# An antibody Fv against a Sutterella FeoA-like protein

An arginine on one strand of the target met a charged partner, nonpolar side chains and the backbone of CDR-H3 in the starting antibody Fv. The target was a ferrous iron transporter FeoA-like domain-containing protein from Sutterella. All structures were predicted, and each effect came from comparing computed interfaces rather than from measurement.

Target sequence: MMNNTPAKTLRRLTDLETGSCASVARIKLDAAEEARLSELGLRPGAEIRRLHGEAGQSILIGVGDGRIGVNFDTAKRIYVF

Starting Fv: VH: QVQLVQSGAEVKKPGSSVKVSCKASGGSVYNSEISWVRQAPGQGLEWMGWILPRLGLTNYAQKFQGRVIITADESSNTAYMELNSLKSEDTAVYYCAKSSVISSPGFIYLSLFIFDIWGQGTMVTVSS VL: DIVLTQTPLSLPVSLGDQASISCRSSQSVSGSNGVTLVHWYLQKPGQSPKLLIYKVSERASGVPDRFSGSGSGTDFTLKISRVEAEDLGVYFCSQSDGSTGLTFGAGTKLELK

Folding the sequences together gives this model.
């Protein structure tokens, strides 16, 4: 029997509401960019919070002891639960 | 070394506006987070807002929402803070401050409000 | 909004004294992964503020080890083990909870008796 608690929904970072928290599921960037993001704490399994950004614009997220701003095209390639 | 140099002191009348400039050397305003902080005479520090020019993002403290406009110009390597509808309570020294960043083509990494470089301050006096 | 309350507002000392400055927040302060974003600045007379301590206890570059920061939850402390003349000025704490804004304490003036 399925659990009544909502299952995690795979979403793009662009679909995460401002103020909401999420876990990183996948990062579909080239290997060099993914490696650099991983060094800064943005990797699968990382906990993040969306801090700022309007629809269709750059997004600011909180990760570890820092903030990462991503442009819209980069944000579309980051998936979260 | 990054340095932030601000425009000179201003005397303004109530109801007018002021625009303070903050020019960077040794670093890029466009690829930075620039905050504005003010200090009324004999008082503490008050954060007004920030700009992330490369990302096109701004954020303002609630107290200043609707009266403050923070902008940046990449070609002159200068950030600006404009405060409108000035009141005597707006008499203060206005500082720009920069957080450390790491830039990459698709993203920018920022420390969480650790202001390691400050401008020299701009005195704005609002009097009738 | 989180309010930071600094005590004392004025701290008279003799050179060589130990000094202790308190910063208390109205709410618990934690970043998105438990990192506490409380920082300390020193503003010497006629100068801009300068970063002293970040993330509660990390000394900024060039800051001598007589400065130490500590605390958790709502209570944070800056200590100076032996005050020197160049340490005089106003000390401010600041905080962010990992959101888009921040606040400052009202300041503590460290001054000679």
């Amino acid at each position: 029997m399925m659990n009544n608690t909502p299952a995690k929904t795979l979403r793009r970072l662009t679909d995460l509401e401002t103020g909401s928290c999420a876990s990183v599921a996948r990062i579909k960037l080239d290997a060099a960019e993914e490696a650099r993001l991983s060094e800064l704490g943005l990797r699968p399994g990382a906990e993040i919070r969306r801090l700022h950004g309007e629809a269709g614009q750059s997004i600011l997220i909180g990760v570890g002891d820092g903030r990462i701003g991503v442009n819209f095209d980069t944000a579309k390639r980051i998936y979260v639960f | 070394q990054v340095q932030l140099v601000q425009s000179g002191a201003e005397v303004k009348k109530p109801g007018s506006s002021v625009k303070v400039s903050c020019k960077a050397s040794g670093g890029s305003v466009y690829n930075s987070e620039i905050s504005w902080v003010r200090q009324a005479p004999g008082q503490g520090l008050e954060w007004m807002g920030w700009i992330l020019p490369r990302l096109g993002l701004t954020n303002y403290a609630q107290k200043f929402q609707g009266r403050v406009i923070i902008t940046a110009d990449e070609s002159s390597n200068t950030a600006y803070m404009e405060l409108n509808s000035l009141k005597s309570e707006d008499t203060a020294v206005y500082y720009c401050a920069k957080s450390s960043v790491i830039s990459s083509p698709g993203f920018i990494y920022l420390s969480l409000f650790i202001f390691d470089i400050w401008g020299q301050g701009t005195m704005v006096t609002v009097s009738s | 909004d989180i309010v930071l309350t600094q005590t004392p507002l004025s701290l008279p000392v003799s050179l060589g004294d130990q000094a202790s400055i308190s910063c208390r927040s109205s709410q618990s302060v934690s970043g998105s992964n438990g990192v506490t974003l409380v920082h300390w600045y020193l503003q010497k007379p006629g100068q801009s503020p300068k970063l002293l301590i970040y993330k509660v206890s990390e000394r900024a570059s060039g800051v001598p080890d007589r400065f130490s920061g500590s605390g958790s939850g709502t209570d944070f402390t800056l200590k100076i083990s032996r005050v020197e003349a160049e340490d005089l000025g106003v000390y401010f704490c600041s905080q962010s909870d990992g959101s888009t804004g921040l606040t400052f304490g009202a300041g503590t003036k460290l001054e000679l008796k």

Numbering is sequential along each chain, without an antibody scheme. The arginine was target Arg67, on the strand that paired with CDR-H3. Each step made mutations in the reference, meaning the best design up to that point.

## The CDR-H3 strand pairing and its surroundings

Step 1 changed heavy-chain proline 105 to phenylalanine and leucine 110 to glycine. The proline had grazed target Glu33 and Asn71, while the leucine lay against target Arg67 and hydrogen-bonded to it backbone to backbone. Relative to the reference, the pair was predicted to disfavor complex formation and was dropped. Phe105 reached target Ala32, Glu33 and Arg36, but Gly110 hardly met Arg67, and heavy-chain Gly106 lost its backbone bond to target Thr74. A flexible glycine may have loosened the strand pairing.

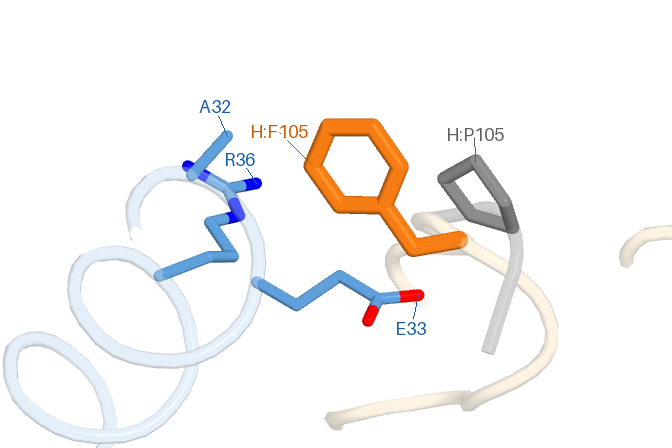
Heavy-chain proline 105 to phenylalanine, with the old side chain gray, the new one orange, and target Ala32, Glu33 and Arg36 blue. The close-ups each come from a single predicted structure, whose polar contacts are dashed; a bond that most other predictions lack is treated as absent in the text.

Step 2 changed heavy-chain leucine 52 to methionine and light-chain threonine 100 to tyrosine. The leucine had brushed target Leu60, and the threonine had no lasting contact. The computed effect was to weaken binding, so the reference stood. Met52 found no stable partner, Tyr100 only skimmed target Arg67, and heavy-chain Leu57 came away from target His52. That lost packing may explain the decline.

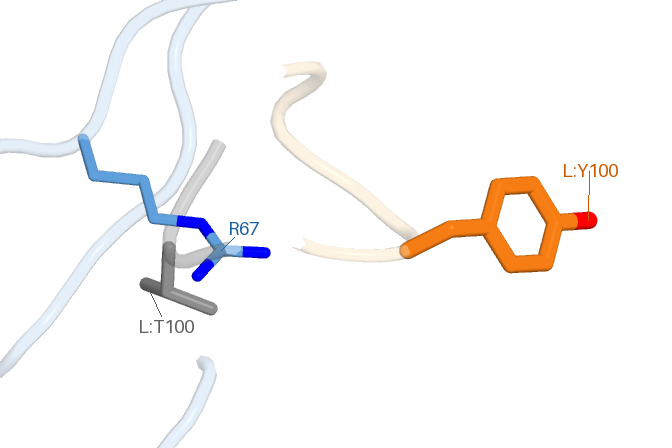
Light-chain threonine 100 to tyrosine near target Arg67, with the old binder laid onto the new pose.

Step 3 changed heavy-chain glutamate 33 to alanine, leucine 55 to alanine, phenylalanine 107 to isoleucine and tyrosine 109 to glutamate. The glutamate had formed a salt bridge with target Arg67, the leucine touched target Ser58 and Gly69, and both rings covered target Leu40 and Ile68. With these mutations, predicted binding weakened sharply, and none was kept. The variant could not be placed reliably. Losing a charge pair and much nonpolar surface together was probably too costly.

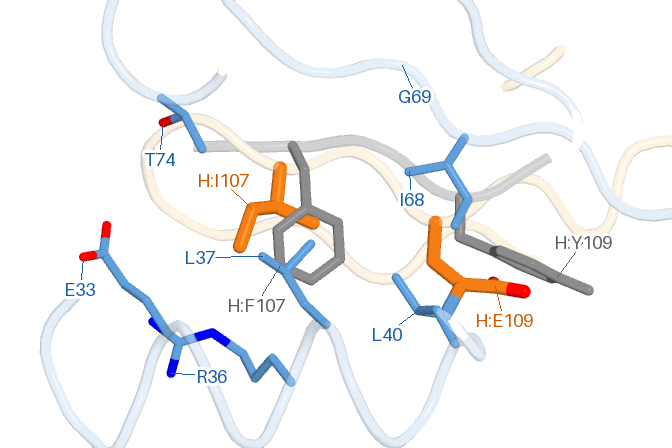
Heavy-chain phenylalanine 107 to isoleucine and tyrosine 109 to glutamate, near target Leu37, Leu40 and Ile68.

Step 4 changed heavy-chain phenylalanine 113 to tyrosine, where the ring had rested on target Arg67. The variant's predicted affinity stayed about level with the reference, which was retained. Tyr113 kept the packing and added a hydrogen bond to Arg67, perhaps merely replacing one made with water.

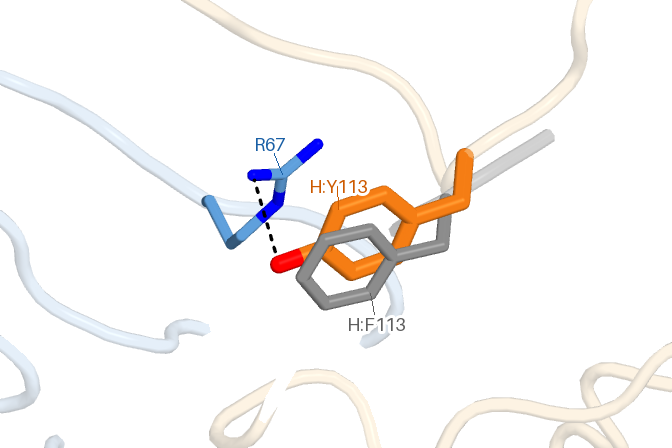
Heavy-chain phenylalanine 113 to tyrosine beside target Arg67.

Step 5 changed heavy-chain isoleucine 108 to leucine, leucine 110 to glycine and phenylalanine 113 to arginine, plus light-chain glycine 98 to aspartate. Ile108 had paired with the backbone of target Gly69, Leu110 and Phe113 touched target Arg67, and Gly98 grazed target Arg49 and Leu51. Set against the reference, the variant was modelled as a far weaker binder and was discarded. No dependable complex emerged. A slack backbone or repulsion between arginines could have contributed.

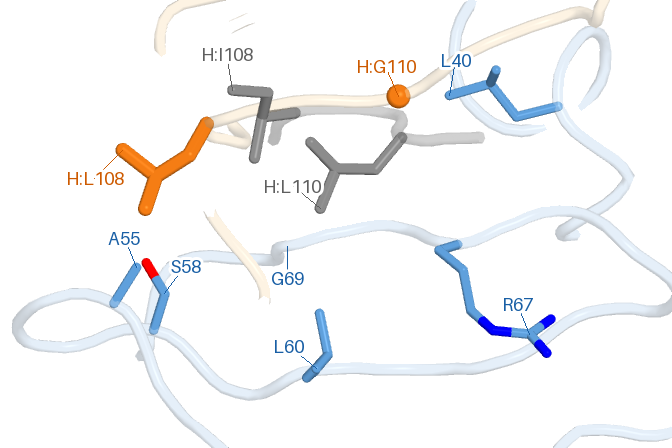
Heavy-chain isoleucine 108 to leucine and leucine 110 to glycine, near target Leu60, Arg67 and Gly69.

Step 6 changed heavy-chain isoleucine 108 to leucine and light-chain threonine 100 to asparagine. The isoleucine had its backbone bond to target Gly69, and the threonine had no regular partner. Relative to the reference, the pair was predicted to favor complex formation, and the variant became the reference. Leu108 kept the same bond and Asn100 made no steady contact, so the contacts did not explain the gain.

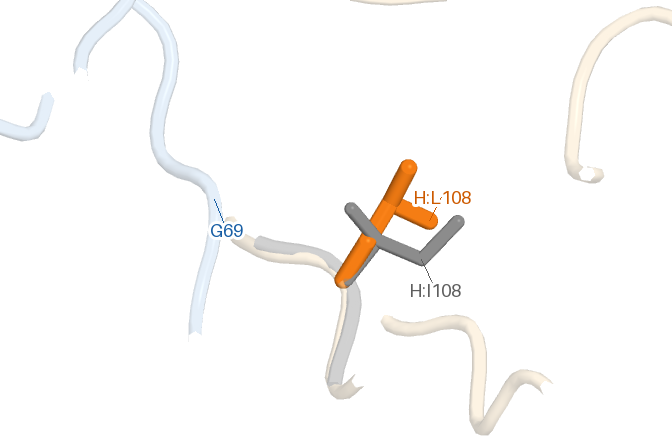
Heavy-chain isoleucine 108 to leucine beside target Gly69.

Step 7 changed heavy-chain leucine 108 to phenylalanine and light-chain glycine 98 to phenylalanine. The leucine had bonded to target Gly69, and the glycine lightly touched target Leu51 and Arg67. The modelled effect was to weaken binding greatly, and both were dropped. The binding geometry was uncertain, but either ring may have lacked room.

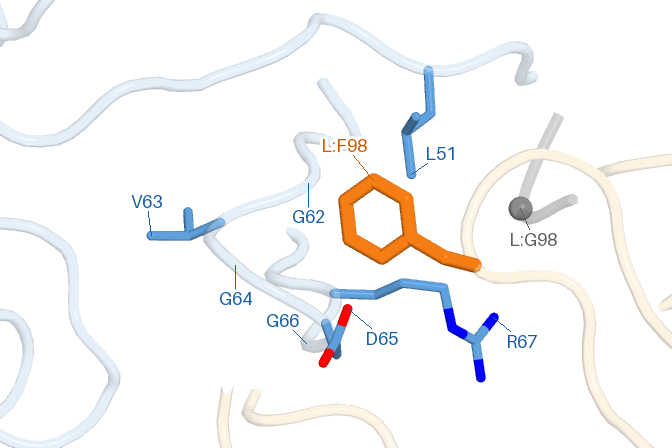
Light-chain glycine 98 to phenylalanine, with target Leu51 and Gly62 through Arg67.

## The target helices and the Arg67 strand

Step 8 changed heavy-chain serine 104 to glycine, phenylalanine 107 to aspartate, leucine 112 to alanine and phenylalanine 113 to leucine. Ser104 had hydrogen-bonded to target Glu33, and Phe107 sat among target Glu33, Arg36, Leu37, Leu40 and Ile68. The other two touched target Arg67, with Leu112 also meeting target Asp65. With these mutations, computed binding fell steeply, and the reference stood. No trustworthy arrangement was found. A carboxylate in the largely nonpolar Phe107 site was a plausible cause, though it was not tested alone.

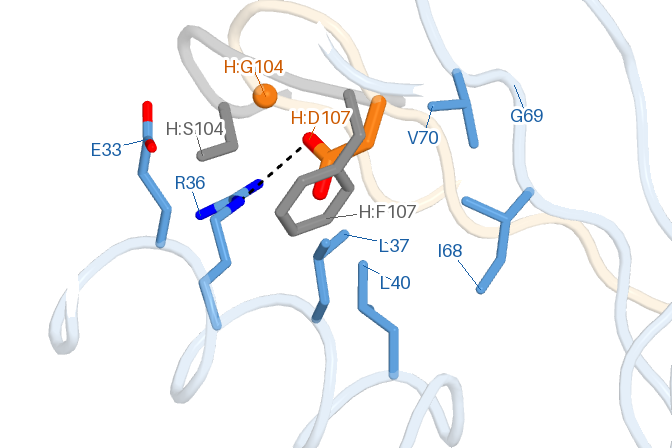
Heavy-chain phenylalanine 107 to aspartate and serine 104 to glycine, near target Glu33, Arg36, Leu37, Leu40 and Ile68.

Step 9 changed heavy-chain serine 111 to glutamine and light-chain asparagine 33 to valine. The serine's backbone had bonded to target Arg67, while the asparagine had no persistent contact. Predicted affinity sank far below the reference, and the variant was set aside. Its position on the target was unresolved. The longer glutamine may have disturbed CDR-H3, but the two effects could not be separated.

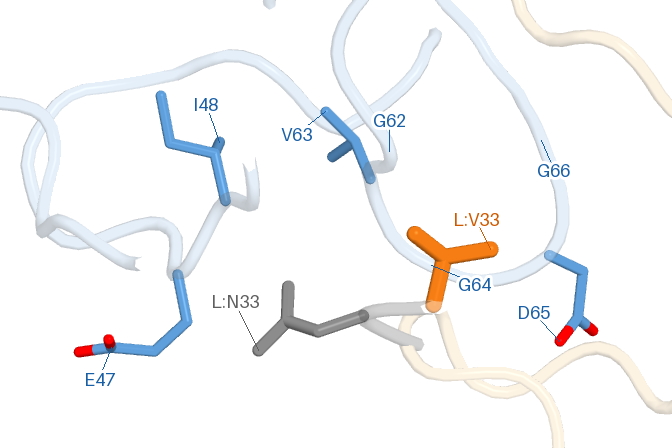
Light-chain asparagine 33 to valine near target Glu47, Ile48 and Gly64, with the variant laid onto the earlier design's pose.

Step 10 changed heavy-chain glutamate 33 to tyrosine, at the salt bridge with target Arg67. Set against the reference, this variant was predicted to be a much weaker binder and was rejected. Its contacts could not be read with confidence. The lost charge, the added bulk or both may have been responsible.

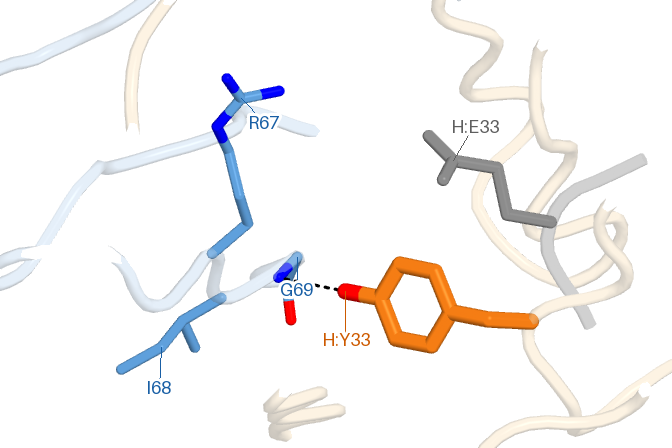
Heavy-chain glutamate 33 to tyrosine, with target Arg67, Ile68 and Gly69.

Step 11 changed heavy-chain leucine 55 to threonine, threonine 58 to serine, tyrosine 109 to phenylalanine and serine 111 to aspartate. Leu55 had touched target Ser58, Gly69 and Val70, and Thr58 grazed target His52. Tyr109 covered target Leu40, Gly66 and Ile68, and Ser111 bonded to target Arg67. Relative to the reference, the set was computed to strongly disfavor complex formation and was dropped. Without a reliable structure the cause remained open, although the overlap with step 9 suggested that heavy-chain position 111 was sensitive.

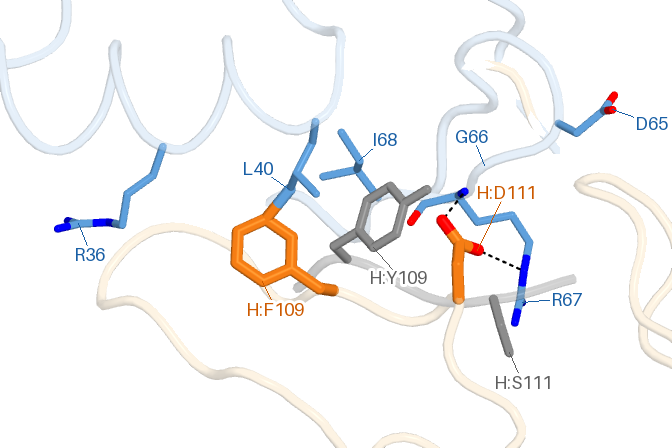
Heavy-chain tyrosine 109 to phenylalanine and serine 111 to aspartate, near target Leu40, Asp65, Arg67 and Ile68.

Step 12 changed heavy-chain glycine 106 to asparagine. The glycine's backbone had hydrogen-bonded to target Glu33 and Thr74. The predicted effect was to strengthen binding, making this the reference. Asn106 made only glancing contacts with target Glu33, Gly69, Val70 and Thr74, which left the improvement unexplained.

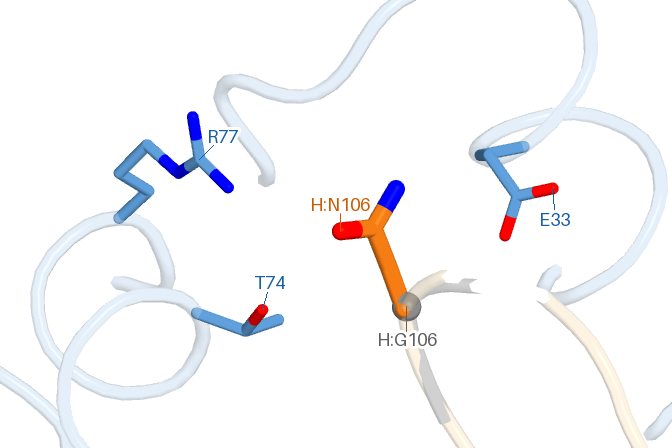
Heavy-chain glycine 106 to asparagine, with target Glu33, Thr74 and Arg77.

## The light-chain loops near target Arg49 and Asp65

Step 13 changed light-chain serine 99 to glutamine, where the serine had just reached target Arg49. With this mutation, modelled binding held about steady, and the serine stayed. Gln99 leaned on target Leu51, a contact perhaps too modest to repay ordering a longer side chain.

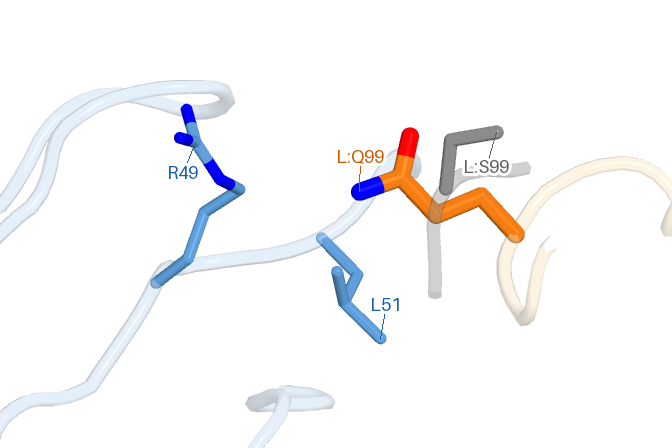
Light-chain serine 99 to glutamine, with target Arg49 and Leu51.

Step 14 changed light-chain glycine 34 to valine and valine 35 to lysine. The glycine had no stable contact, and the valine lay against target Asp65. Predicted affinity rose above the reference, and both mutations were carried forward. Val34 packed against target Gly62, while Lys35 stayed on Asp65 and paired with the backbone of target Gly64. Light-chain Asn100 also gained a hydrogen bond to the backbone of target Leu51. A closer fit of CDR-L1 probably helped, as the lysine showed no salt bridge.

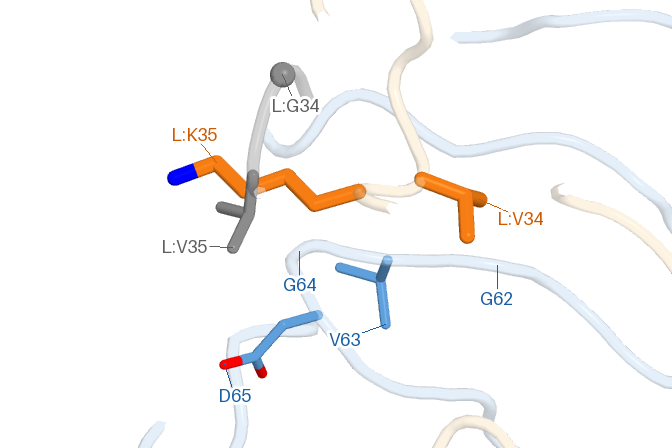
Light-chain valine 35 to lysine and glycine 34 to valine, beside target Gly62 through Asp65.

Step 15 changed heavy-chain leucine 52 to isoleucine, plus light-chain glycine 31 to aspartate, asparagine 33 to valine and leucine 37 to phenylalanine. Leu52 had rested on target Leu60, Gly31 lacked a steady partner, and Leu37 grazed target Asp65. Asn33 by now hydrogen-bonded to the backbones of target Ile48 and Gly64. Set against the reference, the variant was predicted to be a stronger binder and replaced it.

Light-chain Asp31 formed a salt bridge with target Arg49, and Phe37 settled on target Asp65. Val33 kept the Gly64 bond and packed against target Cys21, Glu47, Ile48 and Arg49. Heavy-chain Asn106 reached target Leu29, and the backbone of light-chain Lys35 bonded to target Arg67. On the heavy chain, Ile52 had no lasting contact, Glu33 and Ser111 lost their bonds to target Arg67, and Tyr109 lost one to target Asp65. The broader CDR-L1 contact probably outweighed these losses, though no single mutation could be credited.

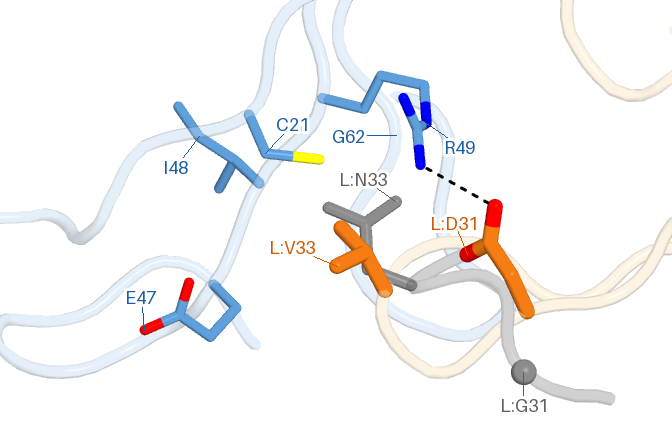
Light-chain asparagine 33 to valine and glycine 31 to aspartate, with target Cys21, Glu47, Ile48, Arg49 and Gly62.

## The whole interface

The step 15 design was the best overall, with a confidently modelled interface and far better predicted binding than the start. It carried heavy-chain Ile52, Asn106 and Leu108, and light-chain Asp31, Val33, Val34, Lys35, Phe37 and Asn100.

Final Fv: VH: QVQLVQSGAEVKKPGSSVKVSCKASGGSVYNSEISWVRQAPGQGLEWMGWIIPRLGLTNYAQKFQGRVIITADESSNTAYMELNSLKSEDTAVYYCAKSSVISSPNFLYLSLFIFDIWGQGTMVTVSS VL: DIVLTQTPLSLPVSLGDQASISCRSSQSVSDSVVKTFVHWYLQKPGQSPKLLIYKVSERASGVPDRFSGSGSGTDFTLKISRVEAEDLGVYFCSQSDGSNGLTFGAGTKLELK

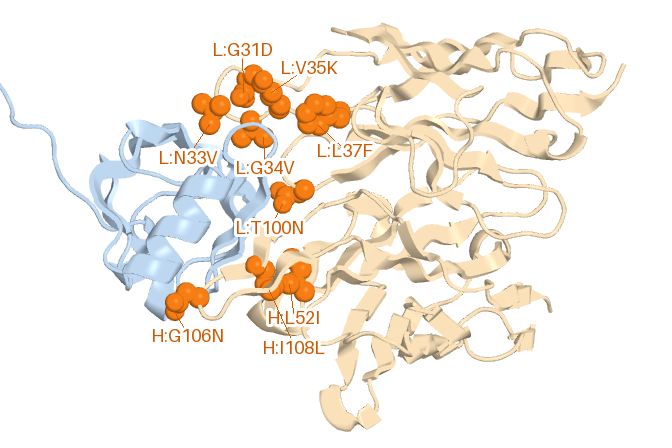
The final complex, with the target pale blue, the binder pale orange and side chains that differ from the start as orange spheres.

The predictions favored a CDR-H3 whose backbone paired with target Gly69 and Arg67 through heavy-chain Leu108 and Leu110, with aromatic Phe107 and Tyr109 over target Leu40 and Ile68. Asparagine was preferred to glycine at heavy-chain position 106, and nonpolar heavy-chain Trp50, Leu55 and Leu57 covered target His52, Ser58 and Leu60. The favored light chain offered acidic Asp31 to target Arg49, basic Lys55 to target Asp65, compact valines at positions 33 and 34, and backbone bonds to target Gly64.

The clearest thing to avoid was tyrosine in place of heavy-chain Glu33, even though the final design did without that salt bridge. On the less certain evidence of combined mutations, the predictions also disfavored acids at heavy-chain positions 107 and 109, glycine at 110, larger residues at 111, and bulk or charge at light-chain position 98.